# Minibinder mutations against translation initiation factor IF-3

The target is translation initiation factor IF-3.

Target sequence: MRRPFKAAAPTKDGPRSNRDIRVPRVQLIDAEGQNRGDVSINDALLLAEEAGLDLVEISPNAVPPVVKILDLGKLKYANQKKAAEARKNQKVIEIKEIKMRPNIDSHDYETKMKAVRRFFEEGDKVKLTLRFRGREMAHMELGMQLLNKVREEVATIAKVEAEPKLEGRQMMMVLAPR

Starting binder: GEYGYFDEEDEKIIRIILKDALERAKEEGIDFDDIAYYYFSLYIFGMSEEVQKELLKEFRKALKEFKAQQ

Backbone model:
């Protein structure tokens, strides 16, 4: 009779924990992240119990498997968020571009500002680009005033990462969420 | 912080995680990055936000380097 060997799927069942870890020896990471080295499963379980926490398998195919002392209840909630956030952070320095004209009307301005605030809530940076067309180039002062207005309006939720700078027919500023 | 939280033990564990993730990805046909980040998220769980940020930065470097060697 053959017993199928199958590691638990990372998304649905979660990692093996506590007495479900059925190996004689493990590499133990304590609750503070310190590597305690190769220890018996019984010693690892005892240390977790003494801390009032759980023993959780984090790298099951290692020899010996790597386990960590942590709060499994908190892990189950945060793990879905942490895995997504870690992968998102690899992608996350996205800079969303918002284009405005120096003479933008109030309706269009408010629509764009709603988008700006949403991007900050999602963790994105915002690049504000003012485009000057023809005679509008003479209104660089107006463009600086508009960018300063935006900066002030979002000061509590964003910080300036790149100060306003004129390059060719564009003026740009980059804001990052706080 | 100012102490540099990344050390030789973190590097050792990250290497173990990446090797495990690669083997599992090949055996199960699952995306390597997904498994690698999942194992890493377990490793850093409960560490302070500052430590997690530093280790994540080093993990990304190690991940790129590991993939280049494969």
């Amino acid at each position: 009779m053959r017993r199928p060997f199958k590691a638990a799927a990372p998304t649905k069942d979660g990692p093996r924990s506590n007495r479900d870890i059925r190996v004689p020896r493990v590499q133990l990471i304590d609750a503070e992240g310190q590597n305690r080295g190769d220890v018996s499963i019984n010693d690892a379980l005892l240390l977790a119990e003494e801390a009032g926490l759980d023993l959780v398998e984090i790298s099951p195919n290692a020899v010996p498997p790597v386990v960590k002392i942590l709060d499994l209840g908190k892990l189950k909630y945060a793990n879905q968020k942490k895995a997504a956030e870690a992968r998102k952070n690899q992608k996350v320095i996205e800079i969303k571009e918002i284009k405005m004209r120096p003479n933008i009307d109030s309706h269009d301005y408010e629509t764009k500002m709603k988008a700006v605030r949403r991007f900050f809530e999602e963790g994105d940076k915002v690049k504000l680009t003012l485009r000057f067309r023809g005679r509008e180039m003479a209104h660089m002062e107006l463009g600086m005033q508009l960018l300063n207005k935006v900066r002030e309006e979002v000061a509590t939720i964003a910080k300036v990462e790149a100060e306003p700078k004129l390059e060719g027919r564009q003026m740009m500023m980059v804001l990052a969420p706080r | 912080g100012e102490y540099g939280y990344f050390d030789e033990e973190d590097e050792k564990i990250i290497r173990i995680i990446l090797k495990d993730a690669l083997e599992r990805a090949k055996e199960e046909g699952i995306d390597f990055d997904d498994i690698a980040y999942y194992y890493f998220s377990l490793y850093i769980f409960g560490m302070s936000e500052e430590v997690q940020k530093e280790l994540l930065k080093e993990f990304r470097k190690a991940l790129k380097e590991f993939k280049a060697q494969q």

All structures and outcomes are computed rather than measured, with each effect inferred by comparing predicted complexes.

## Variant 1: E9D

E9D, in binder helix 1, leaves predicted binding about level with the starting design, which serves as the reference. E9 lies against target N35 and hydrogen-bonds to it. The shorter aspartate keeps the contact but loses the bond, suggesting that the bond contributes little. The mutation is not kept.

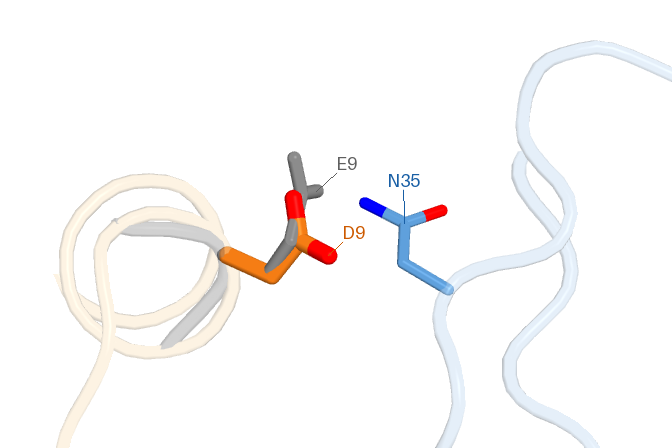
E9D near target N35, with the old binder laid onto the new pose, the old side chain gray, the new one orange and target residues blue. Here and below, any dashes link polar atoms that lie close in one sampled model; some don't hold up in repeat predictions, and the text doesn't count them.

## Variant 2: M47V

With M47V, in the loop after binder helix 2, computed binding hardly moves. Methionine only grazes target G33 and K68, and valine brushes these along with A31 and E32. Neither side chain settles firmly on the target, and the reference stands.

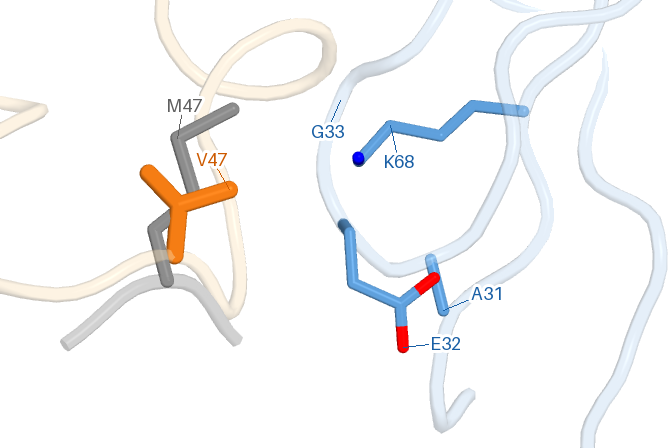
M47V with target A31, E32, G33 and K68.

## Variant 3: K12S and I17T

K12S and I17T, both in helix 1, are together expected to reduce affinity sharply. In the reference, binder K12 skims target Q27 and N35, and I17 skims target S59. The variant has no reliable docked position. Such faint contacts do not explain the loss, although serine and threonine both favor helices less than the residues they replace. Neither mutation can be blamed alone, and both are dropped.

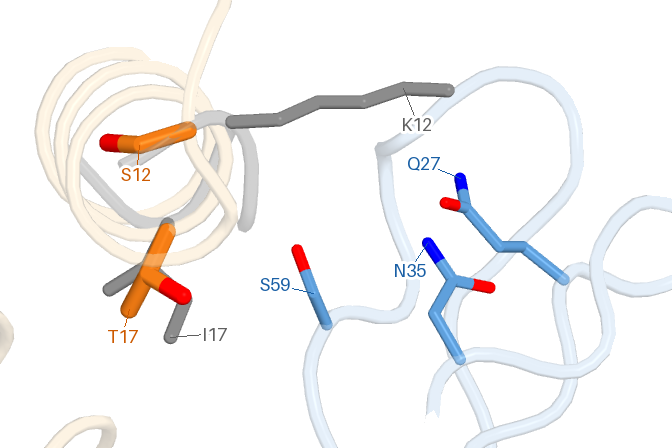
K12S and I17T with target Q27, N35 and S59, the variant laid onto the earlier design's pose.

## Variant 4: D20Q

The helix 1 variant D20Q is expected to be a much weaker binder. D20 rests against a target loop, hydrogen-bonding to S59 and N61, including the N61 backbone. With glutamine, the binder can no longer be placed with confidence. A short carboxylate probably suits these closely spaced hydrogen-bond donors better than a longer, neutral amide. D20 stays.

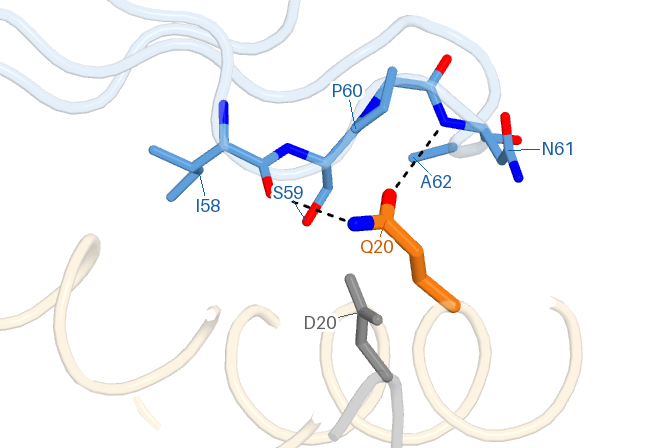
D20Q with target I58, S59, P60, N61 and A62.

## Variant 5: R60F

R60F, in helix 3, scores about the same as the reference. Arginine lies against target N89 and Q90 and hydrogen-bonds to the N89 backbone, whereas phenylalanine makes no lasting contact. The salt bridge from binder D34 to target R87 also disappears, so this end of the target appears to add little. The reference is unchanged.

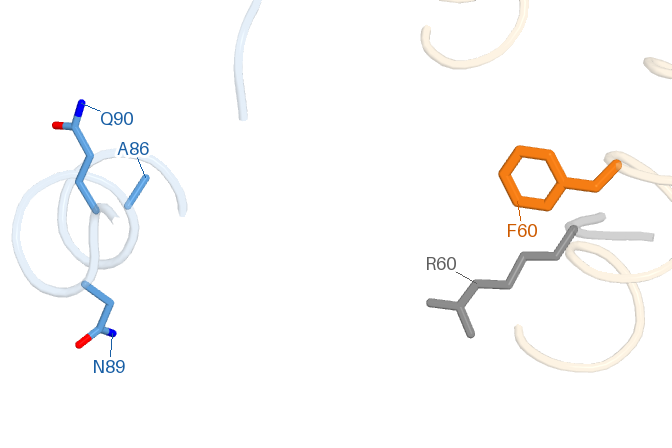
R60F with target A86, N89 and Q90.

## Variant 6: Y39F

Y39F, in helix 2, is predicted to impair binding. Tyrosine sits against target P60, while phenylalanine, which lacks the hydroxyl, meets target P10 instead. Binder D31 loses its salt bridge to target R87, and binder Y37 loses contacts with target A86 and Q90. Those same losses accompany E9D without penalty, so the relocated ring is the likelier cause. The mutation is discarded.

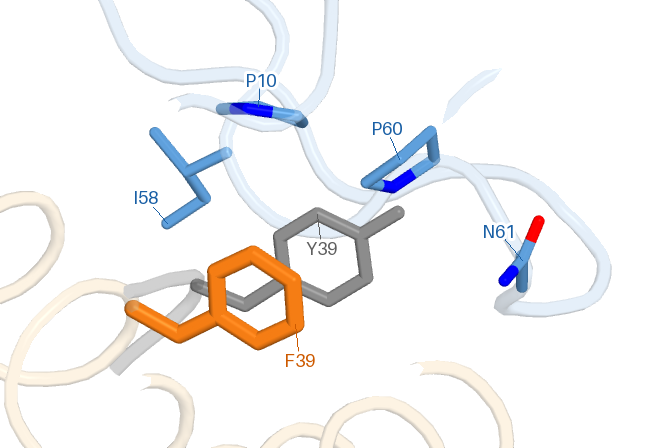
Y39F with target P10, I58, P60 and N61.

## Variant 7: K12Q

K12Q, in helix 1, has no appreciable effect on predicted affinity. Glutamine, like lysine, only brushes target Q27 and N35. The positive charge therefore seems dispensable, and its removal is unlikely to explain the K12S/I17T result. The reference keeps lysine.

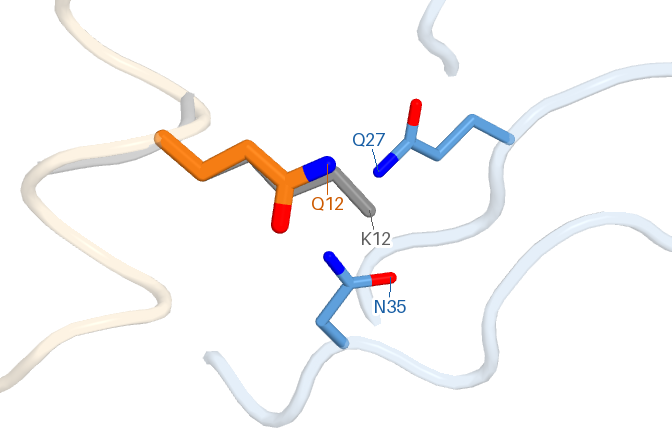
K12Q near target Q27 and N35, with the old binder laid onto the new pose.

## Variant 8: D33E

Computed binding holds steady with D33E, in helix 2. Aspartate has only marginal contact with target R87 and Q90, and the longer glutamate finds no consistent partner. The salt bridge between binder D31 and target R87 is lost without evident cost. The mutation is not adopted.

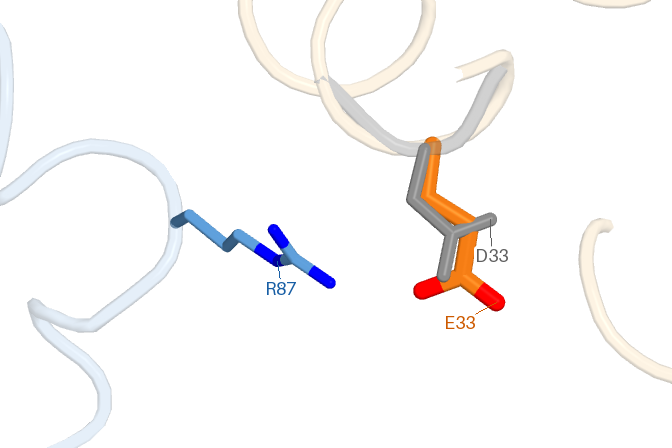
D33E near target R87, with the old binder laid onto the new pose.

## Variant 9: D34Y and L42H

The helix 2 pair D34Y and L42H scores below the reference. Tyrosine gives up the D34 salt bridge to target R87 and gains no stable contact. Histidine retains leucine's contacts with target I58 and L75, adds P15 and hydrogen-bonds to N79. Since other variants lose the salt bridge harmlessly, a polar ring on this hydrophobic patch is the more plausible liability, though the mutations are not tested separately. Neither is kept.

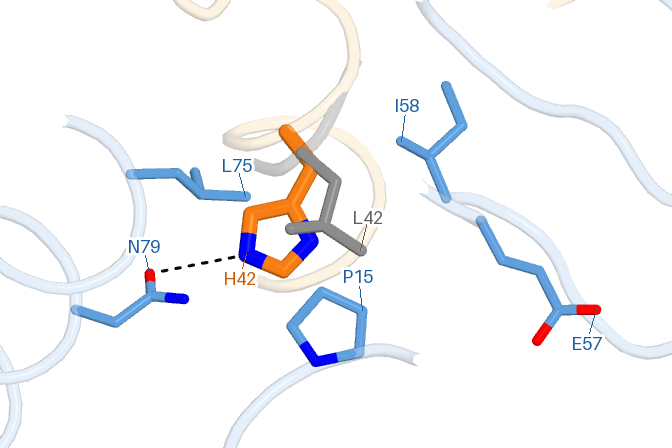
L42H with target P15, E57, I58, L75 and N79.

## Variant 10: Y37F and Y43H

Computed binding goes down steeply when Y37F and Y43H are combined in helix 2. Y37 lies on target A86 and Q90 and hydrogen-bonds to Q90. Y43 covers target I29 and I58, and its backbone hydrogen-bonds to target K68. The variant yields no dependable complex. The Y37 hydrogen bond is expendable in the E9D variant, so suspicion falls on the smaller, more polar histidine facing the isoleucines, although no variant isolates it. Both tyrosines stay.

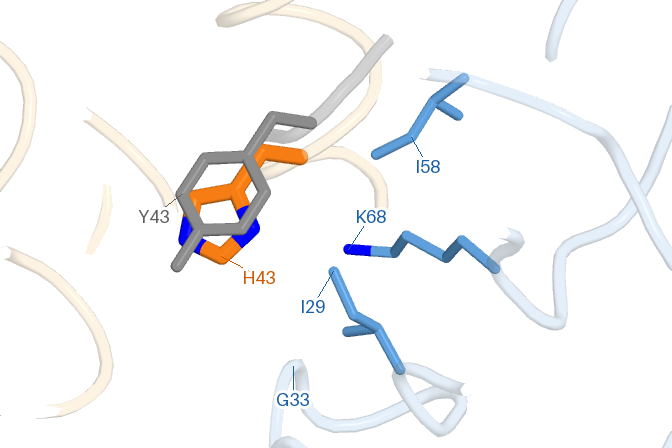
Y43H with target I29, G33, I58 and K68.

## Variant 11: M47S

The loop mutation M47S is expected to leave affinity essentially unchanged. Serine loses methionine's faint contacts with target G33 and K68, the binder shifts, and its Y37 leaves target Q90. Methionine appears to contribute little here. The starting design remains the reference.

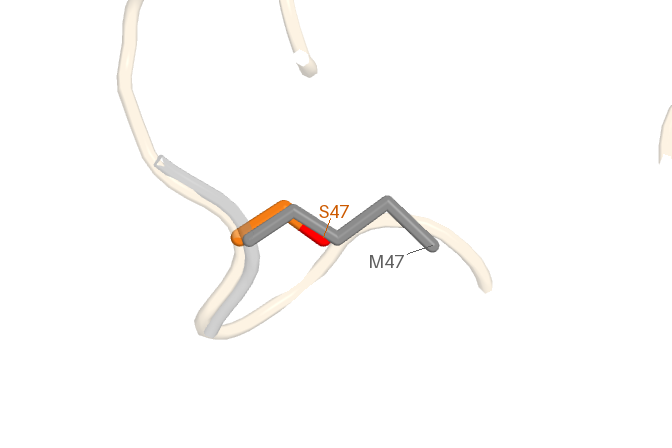
M47S, with the old binder laid onto the new pose and no target residue close enough to draw.

## Variant 12: E23Q and Y39A

E23Q in helix 1 and Y39A in helix 2 are together predicted to improve binding. Glutamine settles against target N61, which glutamate only grazes. Alanine gives up the tyrosine contact with target P60 and just reaches I58.

The binder repositions, bringing its I17 onto target I58 and its Y38 and L42 onto target P15. The D20 hydrogen bond to target S59 and the salt bridges to target R87 are lost. Removing the ring may allow closer hydrophobic packing, which phenylalanine would not, but the gain cannot be assigned to either mutation alone. This variant becomes the reference.

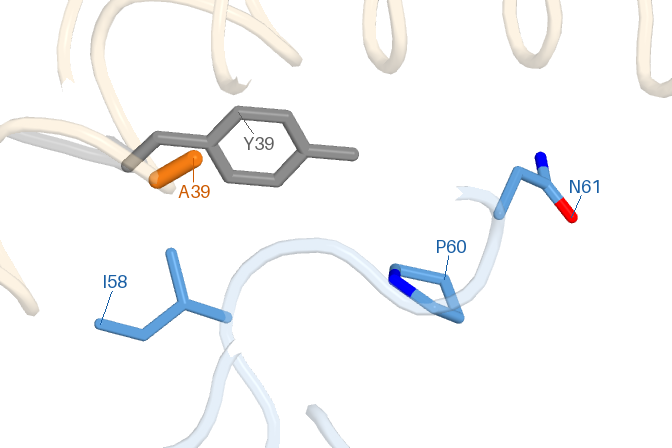
Y39A with target I58, P60 and N61.

## Variant 13: S41E

S41E, in helix 2, is expected to reduce affinity. Serine has no stable target contact in this reference. Glutamate lies against target F5 and forms a salt bridge with K82, while binder D34 pairs with target R3. However, binder L42 loses target P15. The added charge pairs may not compensate for that hydrophobic contact, and the mutation is set aside.

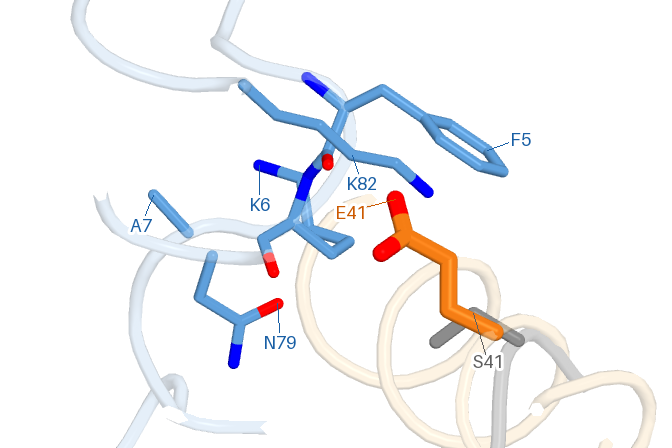
S41E with target F5, K6, A7, N79 and K82.

## Variant 14: M47L

With M47L, computed binding goes up. Methionine only skims target G33, whereas leucine rests against E32, probably along the nonpolar part of that residue. The binder shifts again: its D31 and D34 regain target R87, Y37 regains target A86, and L42 loses target P15.

Leucine may offer a fit that valine and serine lack, although those are tested on the starting design. The gain also shows that losing P15 need not be costly. M47L joins E23Q and Y39A in the reference.

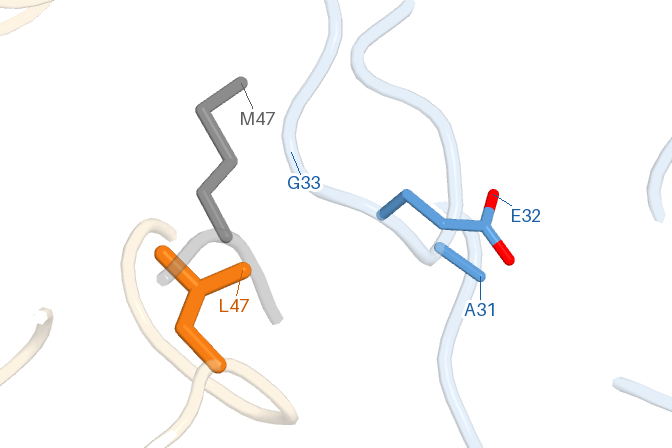
M47L with target A31, E32 and G33.

## Variant 15: S41E

Made on the reference that now carries L47, S41E is expected to enhance affinity. Serine here hydrogen-bonds to target N79, and glutamate trades that bond for contact with target F5, this time without a K82 salt bridge. As the binder moves, its Y43 regains target I58, while its contacts with target A86 and R87 are lost.

Glutamate meets F5 in both backgrounds, so that contact cannot explain the opposite outcomes. The difference may lie in the surrounding hydrophobic packing, which is lost in the earlier case and gained here. S41E is carried into the reference.

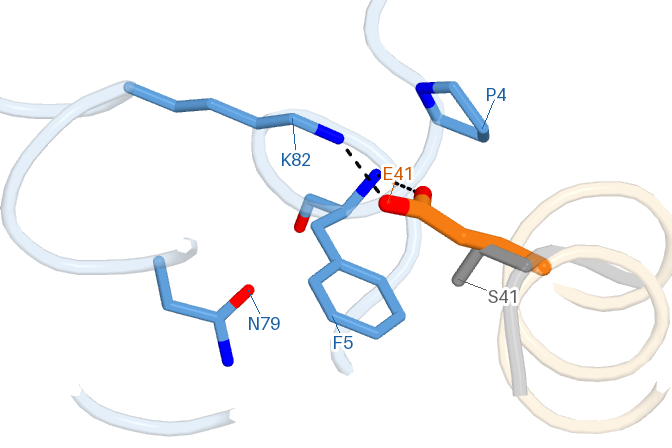
S41E with target P4, F5, N79 and K82.

## Variant 16: I30R

I30R, in the loop between helices 1 and 2, scores below the reference. Isoleucine lies against target P10, and arginine keeps that contact while adding a hydrogen bond to the P10 backbone. Binder D20 gains a hydrogen bond to target N61, but binder E41 leaves target F5. A long cation may suit the arginine- and lysine-rich N-terminal segment less well than a compact hydrophobe. I30 stays.

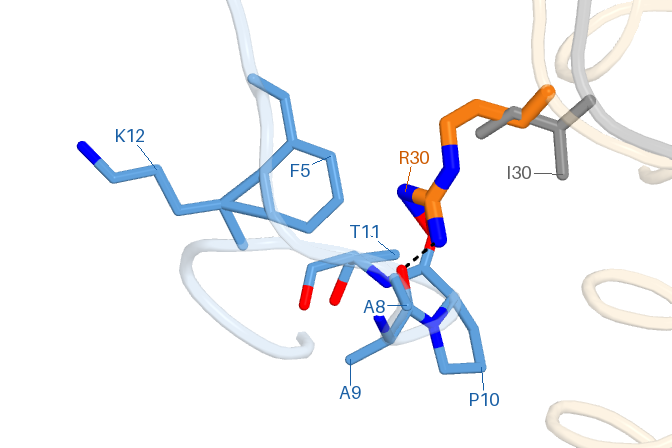
I30R with target F5, A8, A9, P10, T11 and K12.

## Variant 17: R24W

The helix 1 variant R24W is expected to be a weaker binder. Arginine and tryptophan both lie against target P60, and binder D20 gains a hydrogen bond to the target A62 backbone. The contacts do not account for the decline. The mutation is dropped.

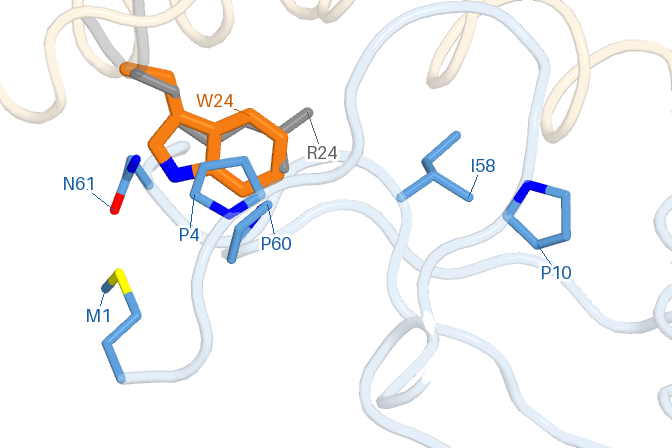
R24W with target M1, P4, P10, I58, P60 and N61.

## Final design

The best design carries E23Q, Y39A, S41E and M47L. It scores far above the starting design, and its interface is predicted with confidence.

Final binder: GEYGYFDEEDEKIIRIILKDALQRAKEEGIDFDDIAYYAFELYIFGLSEEVQKELLKEFRKALKEFKAQQ

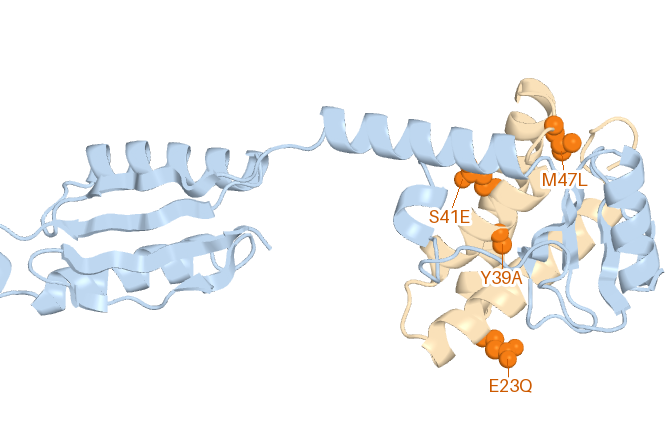
The final complex, with the target pale blue, the binder pale orange and side chains that differ from the start as orange spheres.

## What the predictions favor

The predictions favor hydrophobic coverage of the target's strands and adjacent helix. Binder L42 meets target P15, I58 and L75, while Y43 covers I29 and I58 and hydrogen-bonds to K68 through its backbone. Binder I13, I16 and F45, which are not varied, extend this surface to target I29, V66, L70 and K74. Both variants that put histidine at 42 or 43 fare poorly, though each carries a second mutation.

The target's S59–N61 loop favors a short acidic side chain at binder position 20, flanked by R24 and by glutamine at 23 combined with alanine at 39. Target E32 suits leucine at 47. The target's N-terminal segment is held by binder I30, D34, Y37, Y38 and E41, with glutamate at 41 helping only once L47 is present.

The predictions argue against D20Q, R24W, I30R, Y39F and the K12S/I17T pair. They place little value on salt bridges to target R87 or contacts with N89 and Q90, and an extra hydrogen bond or charge pair does not by itself raise predicted affinity.